Scientist: This site on bacterial Cas2 mixes greasy and polar groups, with aromatic rings and methionine on strands that also carry aspartate and serine. How does a helical minibinder cover the one kind while finding partners for the other?

The target sequence is MLVWVMYDICEPKRLSRMAKICLRAGVYRIQKSVYVGELNRNQLDQLRLELEATMDRSCDSVFLFPMERLSFDKGNVLGVAFDKAMVSDRVRELIL

The starting binder is SEKLLKLAKELLELMREIMKMQLMKVAEEGGVIDEKVLKKWDVYIRARRKILKIAKEVKEGGDYDEEEVVKELKKIFKEFAEVVLN

The two are predicted to dock like this:
């Protein structure tokens, strides 16, 4: 599946660690803090866990999202009526 | 003040949710991240950094006018929303 990683990291050492994590996962840098690559489910799960373990949720913003229609369809099942509360829970699962 | 820090946190969270919805929309459309999406992302990052800087200055107890800080925070969010929501 095609996976995008986009982030904004507050601290320079952590920014370097995030870049190393992405490169080891096999995604390609298309610009500063923006990566894309083909990953299977296991590779995506590994990348998600490493990013979650590294980020500082108080000031970092990390988006990790697959572009496959099936993954997006799962997101749309929750509907617009729950966007603010349910979107936050889904962001923690798909976008950190 | 705690009130200003709470507003900054709420705006950061709201901007993150808006940016998420935009990226989910791209994915639904069979999406390619193009220059339009990357421009929205750049606006998002810049707005975040402005708000985080203000929050840091407020937290460190510098001289500031609370009413002007609220106005600036809301202006940053409004400008973000105008670009990203359309």
């Amino acid at each position: 599946m095609l996976v995008w990683v986009m982030y904004d990291i507050c601290e320079p050492k952590r920014l370097s660690r995030m870049a190393k994590i992405c490169l080891r996962a096999g995604v390609y840098r298309i610009q500063k803090s923006v990566y894309v690559g083909e990953l299977n489910r296991n590779q995506l799960d590994q990348l998600r866990l490493e990013l979650e373990a590294t980020m500082d949720r108080s000031c970092d913003s990390v988006f990790l999202f697959p572009m496959e229609r099936l993954s997006f369809d799962k997101g749309n099942v929750l509907g617009v009526a729950f966007d603010k509360a349910m979107v936050s829970d889904r962001v923690r699962e798909l976008i950190l | 003040s705690e009130k200003l820090l709470k507003l900054a946190k709420e705006l950061l969270e709201l901007m993150r949710e808006i940016m998420k919805m935009q990226l989910m929309k791209v994915a639904e459309e069979g999406g390619v991240i193009d220059e339009k999406v990357l421009k929205k992302w750049d606006v998002y990052i810049r707005a975040r950094r402005k708000i985080l800087k203000i929050a840091k200055e407020v937290k460190e107890g510098g001289d500031y006018d609370e009413e002007e800080v609220v106005k600036e925070l809301k202006k940053i969010f409004k400008e973000f929303a105008e670009v990203v929501l359309n």

Colleague: We can compare mutants with the parent, meaning the best design so far. The structures are predicted, and every shift in binding is computed from them rather than measured.

Scientist: Tell me whether I45V, in the binder's second helix, leaves binding better or worse than in the starting design.

Colleague: Better, by prediction, so this mutant becomes the parent. Ile45 lies against target Asp8, and the shorter valine still does. The binder shifts, and its Leu38 leaves target Gln31. A smaller side chain may fit more easily beside the aspartate, but the contacts show no clear gain.

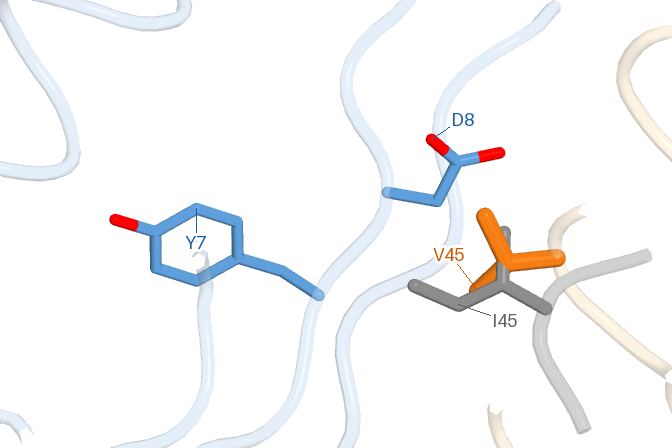
I45V near target Tyr7 and Asp8, with the old side chain gray, the new one orange and target residues blue. In every panel, a dashed line is a polar contact in that particular model; the text goes by what most predictions agree on, which may be fewer bonds.

Scientist: Consider A27Q, in the first helix. Does it raise, lower or preserve binding?

Colleague: It raises predicted binding and is carried forward. Ala27 touches target Phe82 and Val91, whereas glutamine hydrogen-bonds to the backbone of target Pro66. The binder also moves, bringing its Met24 against target Leu94. The long, polar side chain probably helps by reaching a backbone partner that alanine cannot use.

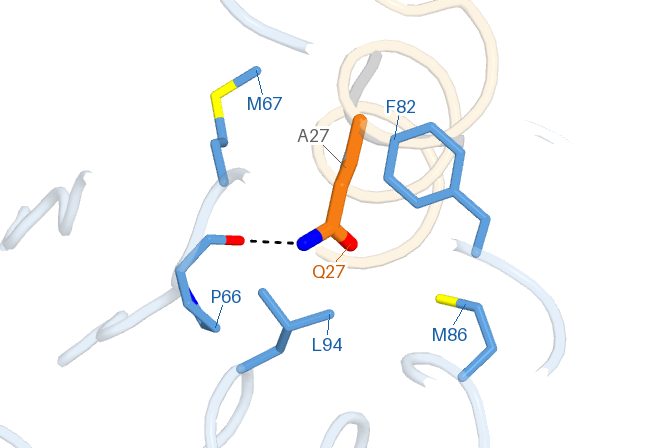
A27Q with target Pro66, Phe82 and Leu94, the old binder overlaid on the new pose.

Scientist: Good or bad for binding: R16I, also in the first helix?

Colleague: Very bad, the model says. Arg16 rests on target Phe63 and Ile95, and isoleucine keeps only Phe63. As the binder shifts, its Lys20, Met24 and Ile33 lose contact with target Ile95, Leu94 and Phe65 respectively. Its Gln27 gains a hydrogen bond to the backbone of target Glu68, and its Arg48 meets target Asp60, but these apparently cannot compensate.

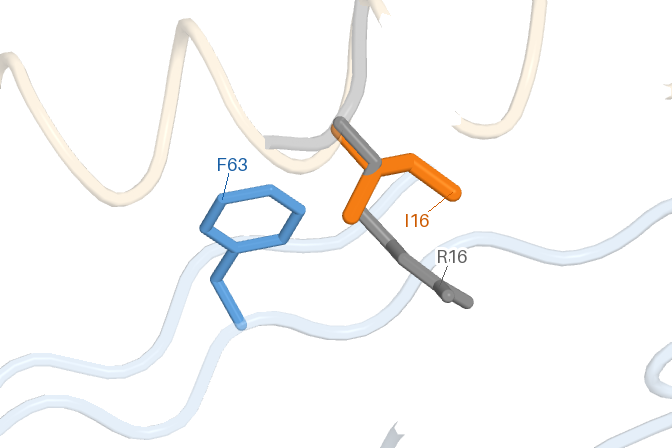
R16I beside target Phe63, the old binder overlaid on the new pose.

Scientist: Would the binder do better or worse after L52A, in the second helix?

Colleague: Worse, according to the prediction. Leu52 only grazes target Cys59, and alanine has no lasting contact. The binder repositions, and its Arg16 comes off target Phe63 and Ile95. Leucine may help seat the helix, though so faint a contact explains little.

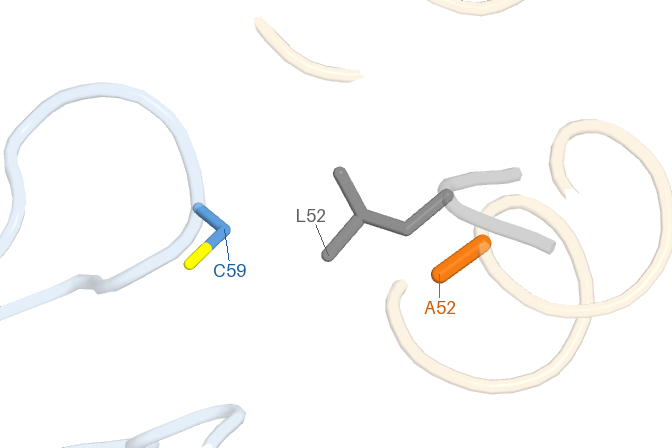
L52A near target Cys59.

Scientist: Back in the first helix, tell me whether Q27H improves on the parent.

Colleague: No, its computed binding is worse. Histidine lies against target Met67, Val87 and Val91 but lacks glutamine's hydrogen bond to the Pro66 backbone. The pose moves, separating binder Arg16 from target Ile95 and binder Met24 from target Leu94. Although polar, the ring may not offer the geometry of glutamine's flexible amide.

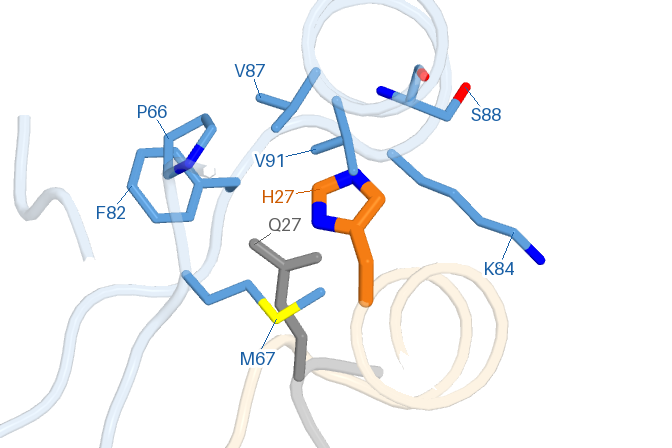
Q27H among target Pro66, Met67, Val87 and Val91.

Scientist: Consider Q27V at the same position. What happens to binding?

Colleague: It is predicted to fall. Valine touches target Phe82, and binder Leu52 settles against target Cys59, but valine's side chain cannot hydrogen-bond to Pro66. Alanine, histidine and valine all make nonpolar contacts here and all trail glutamine, which suggests that the backbone bond is worth more.

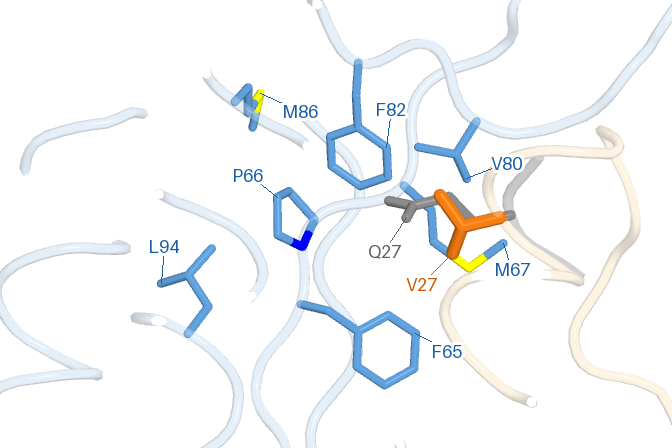
Q27V near target Pro66 and Phe82.

Scientist: Is R49M, in the second helix, good or bad?

Colleague: Bad in the model, by a wide margin. Arg49 lies against target Asp8 and forms a salt bridge with it. Methionine is long but uncharged, and finds no stable partner. Binder Arg16 and Lys20 also lose target Ile95. The likeliest cost is the missing positive charge beside the aspartate.

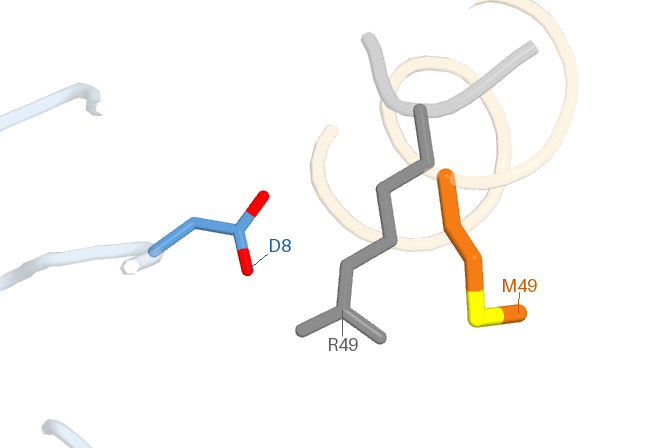
R49M beside target Asp8.

Scientist: Would the binder bind better or worse after R48Q, one position earlier?

Colleague: Far worse, as computed. Arg48 presses against target Asp8 and Ser61, forms a salt bridge with Asp8 and hydrogen-bonds to the Cys59 backbone. With glutamine, the model cannot place the binder reliably, so there are no new contacts to trust. A shorter, neutral side chain presumably cannot hold that network together.

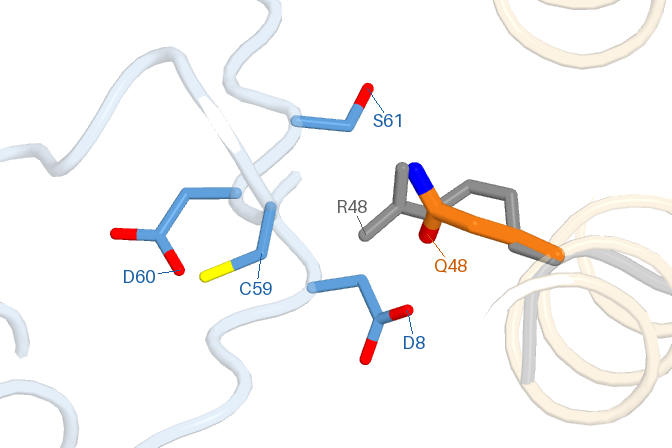
R48Q with target Asp8, Cys59 and Ser61, the mutant overlaid on the parent's pose.

Scientist: Tell me how I33W, in the loop between the first two helices, compares with the parent.

Colleague: It is expected to bind much worse. Tryptophan meets the same target residues as isoleucine: Trp4, Phe65 and Met67. Yet the binder shifts, its Arg16 and Lys20 leaving target Ile95 while its Leu52 gains target Cys59. The large ring may be too bulky to let the rest sit well, though the contacts alone don't establish that.

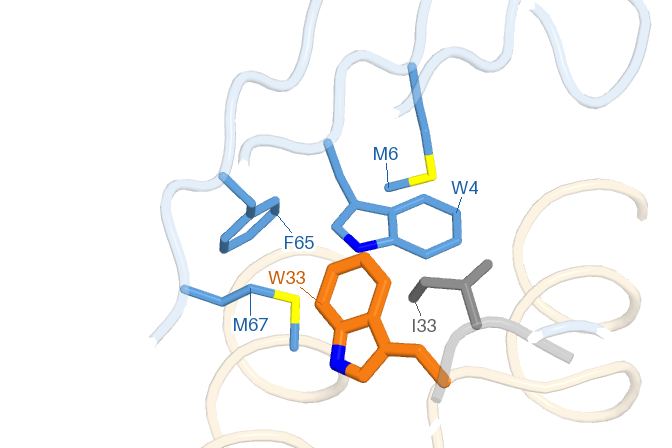
I33W against target Trp4, Phe65 and Met67.

Scientist: Consider M19F, in the first helix. Does binding rise, fall or hold?

Colleague: It rises in the prediction, making this mutant the new parent. Met19 touches target Phe63, and phenylalanine covers both Phe63 and Met6. The broad, flat ring plausibly suits this greasy strand surface. The gain comes even though binder Arg16 loosens from target Phe63, and both it and Lys20 lose target Ile95. Losing Ile95 therefore need not be harmful in itself.

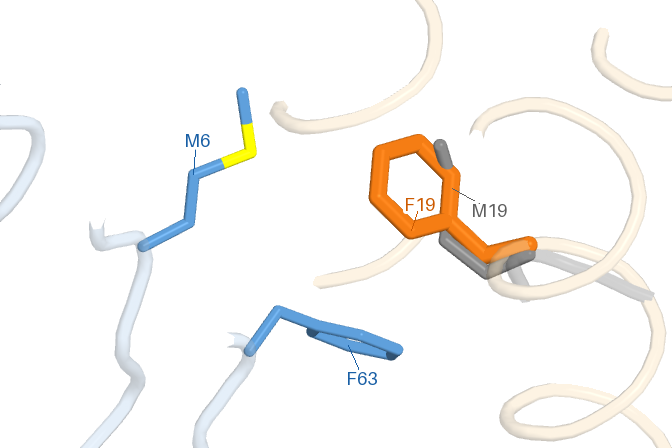
M19F with target Met6 and Phe63, the old binder overlaid on the new pose.

Scientist: Good or bad: E17Q, in the same helix?

Colleague: Neither, as modelled binding is about equal, and the parent stays. Glu17 has no persistent target contact, and glutamine merely brushes target Phe82. A shift brings binder Arg16, Leu23 and Met24 onto target Phe63, Met6 and Phe65 respectively, while binder Ile33 leaves Phe65. The charge here seems to matter little.

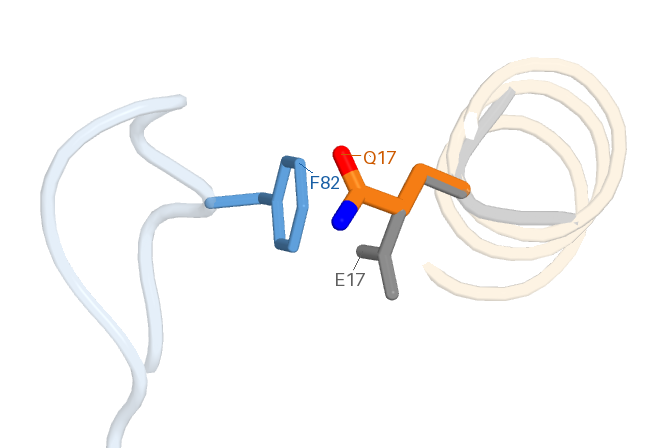
E17Q near target Phe82, the old binder overlaid on the new pose.

Scientist: Would binding be better or worse after R48K, in the second helix?

Colleague: Worse, the model suggests, though the drop is smaller than with glutamine. Lysine keeps the salt bridge to target Asp8 and the hydrogen bond to the Cys59 backbone. It adds hydrogen bonds to Ser61 and the Asp8 backbone, and binder Trp41 reaches Asp8 too. What it lacks is arginine's packing against Ser61. I infer that charge does part of the job, and arginine's length and flat tip do the rest.

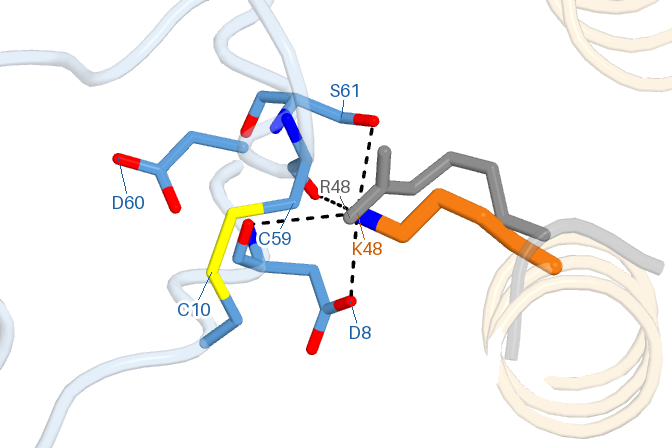
R48K with target Asp8, Cys59 and Ser61.

Scientist: Tell me whether R16E, in the first helix, binds better or worse.

Colleague: Worse, in the calculation. In this parent, Arg16 only skims target Ser61 and Phe63. Glutamate hydrogen-bonds to Ser61 and rests on Phe63. In the altered pose, binder Glu10 forms a salt bridge with target Arg90, binder Leu14 also meets Arg90, and binder Leu11 meets target Leu94, while binder Ile33 loses target Phe65. Those mostly added contacts don't explain the decline. Both replacements for Arg16 move the binder, so arginine may help set its position.

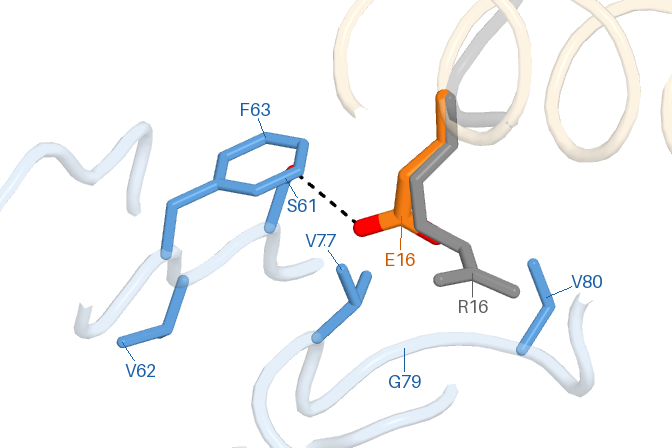
R16E with target Ser61 and Phe63, the old binder overlaid on the new pose.

Scientist: Consider Y44F, in the second helix. Does it raise, lower or preserve binding?

Colleague: It lowers computed binding. Tyr44 lies on target Ser61 and Phe63 and hydrogen-bonds to the serine. Without the hydroxyl, the ring keeps only Phe63. The surrounding contacts rearrange as they do with E17Q, which has little effect, so the lost link to Ser61 is the likelier cause.

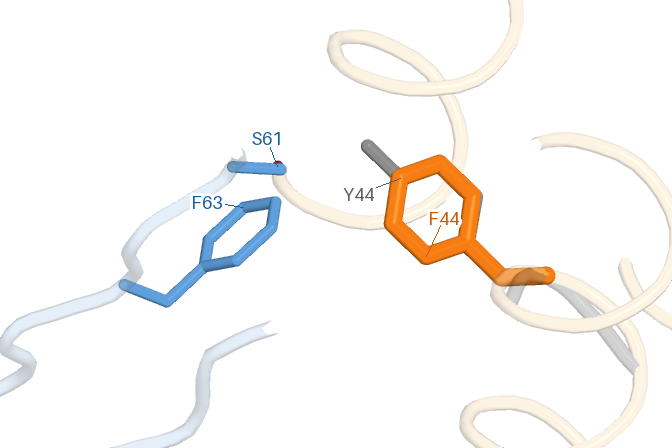
Y44F beside target Ser61 and Phe63, the old binder overlaid on the new pose.

Scientist: Is A81L, in the third helix, good or bad for binding?

Colleague: Bad, by prediction. Neither alanine nor leucine holds a contact with the target. Still, the binder shifts, and its Met24 replaces its Ile33 against target Phe65. The extra bulk might disturb the binder's own helices, but the interface offers no direct explanation.

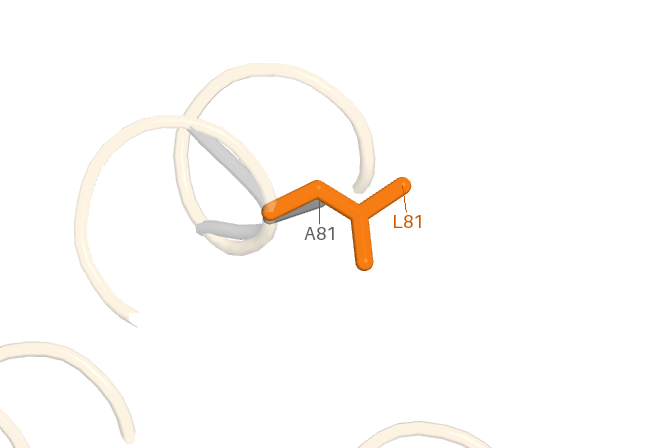
A81L, with no target residue close enough to draw and the old binder overlaid on the new pose.

Scientist: Would the binder fare better or worse after E35Q, in the second helix?

Colleague: Neither, it is expected to bind similarly, and the parent is kept. Glutamate and glutamine both lack a regular partner on the target, so removing the charge presumably costs little.

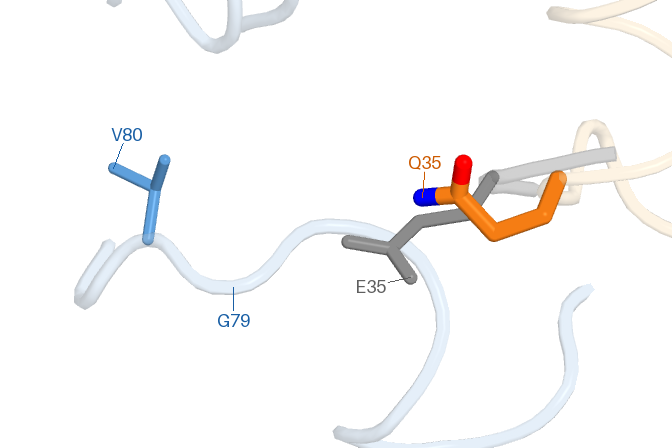
E35Q with target Gly79 and Val80.

Scientist: Tell me whether Y44W, further along that helix, leaves binding better or worse.

Colleague: Much worse, the prediction says. Tryptophan still covers target Ser61 and Phe63 but loses tyrosine's hydrogen bond to the serine. Binder Arg48 stops packing against Ser61 and meets target Asp60, while binder Arg16 gains target Phe63. Both replacements for Tyr44 forfeit the same bond, and tryptophan's bulk may also crowd Arg48, which would account for the larger loss.

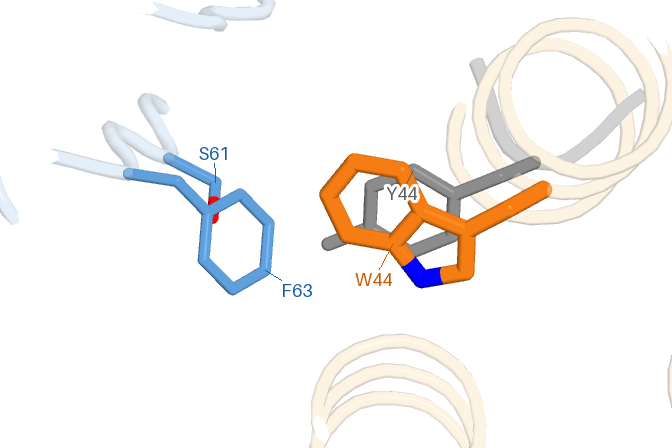
Y44W against target Ser61 and Phe63.

Scientist: Which design comes out best overall?

Colleague: The one carrying I45V, A27Q and M19F. It is predicted to bind far better than the start, and its modelled interface is confident.

Its sequence is SEKLLKLAKELLELMREIFKMQLMKVQEEGGVIDEKVLKKWDVYVRARRKILKIAKEVKEGGDYDEEEVVKELKKIFKEFAEVVLN

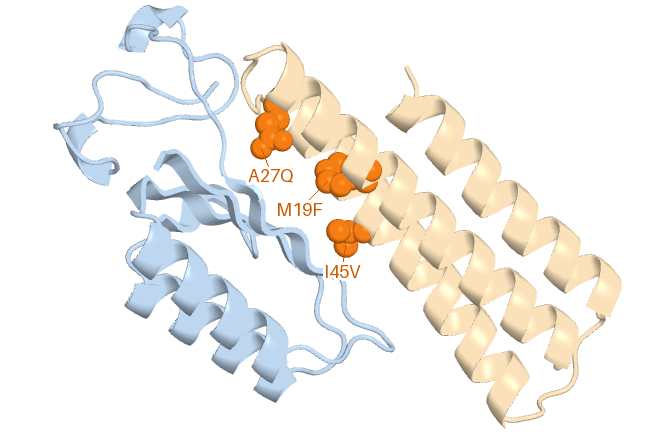
The final complex, with the target pale blue, the binder pale orange and the side chains changed by I45V, A27Q and M19F as orange spheres.

Scientist: So what does this target want from a binder?

Colleague: The predictions favor well-fitted nonpolar cover on the strands. Binder Phe19, Leu23, Ile33 and Trp41 supply it across target Trp4, Met6, Tyr7, Phe63 and Phe65, although Leu23 and Trp41 are not tested by any change. Around target Asp8, the predictions favor positive charge from binder Arg48 and Arg49, with compact Val45 alongside. They also favor specific hydrogen bonds: binder Tyr44 to target Ser61, binder Arg48 to the target's Cys59 backbone, and binder Gln27 to its Pro66 backbone.

On the binder, the model argues against neutralizing Arg48 or Arg49, substituting lysine at 48, putting tryptophan at 33 or 44, or trading the hydrogen bonds at 27 and 44 for packing alone. It also prefers keeping Arg16, Leu52 and Ala81, despite their faint or absent contacts, while Glu17 and Glu35 each tolerate glutamine.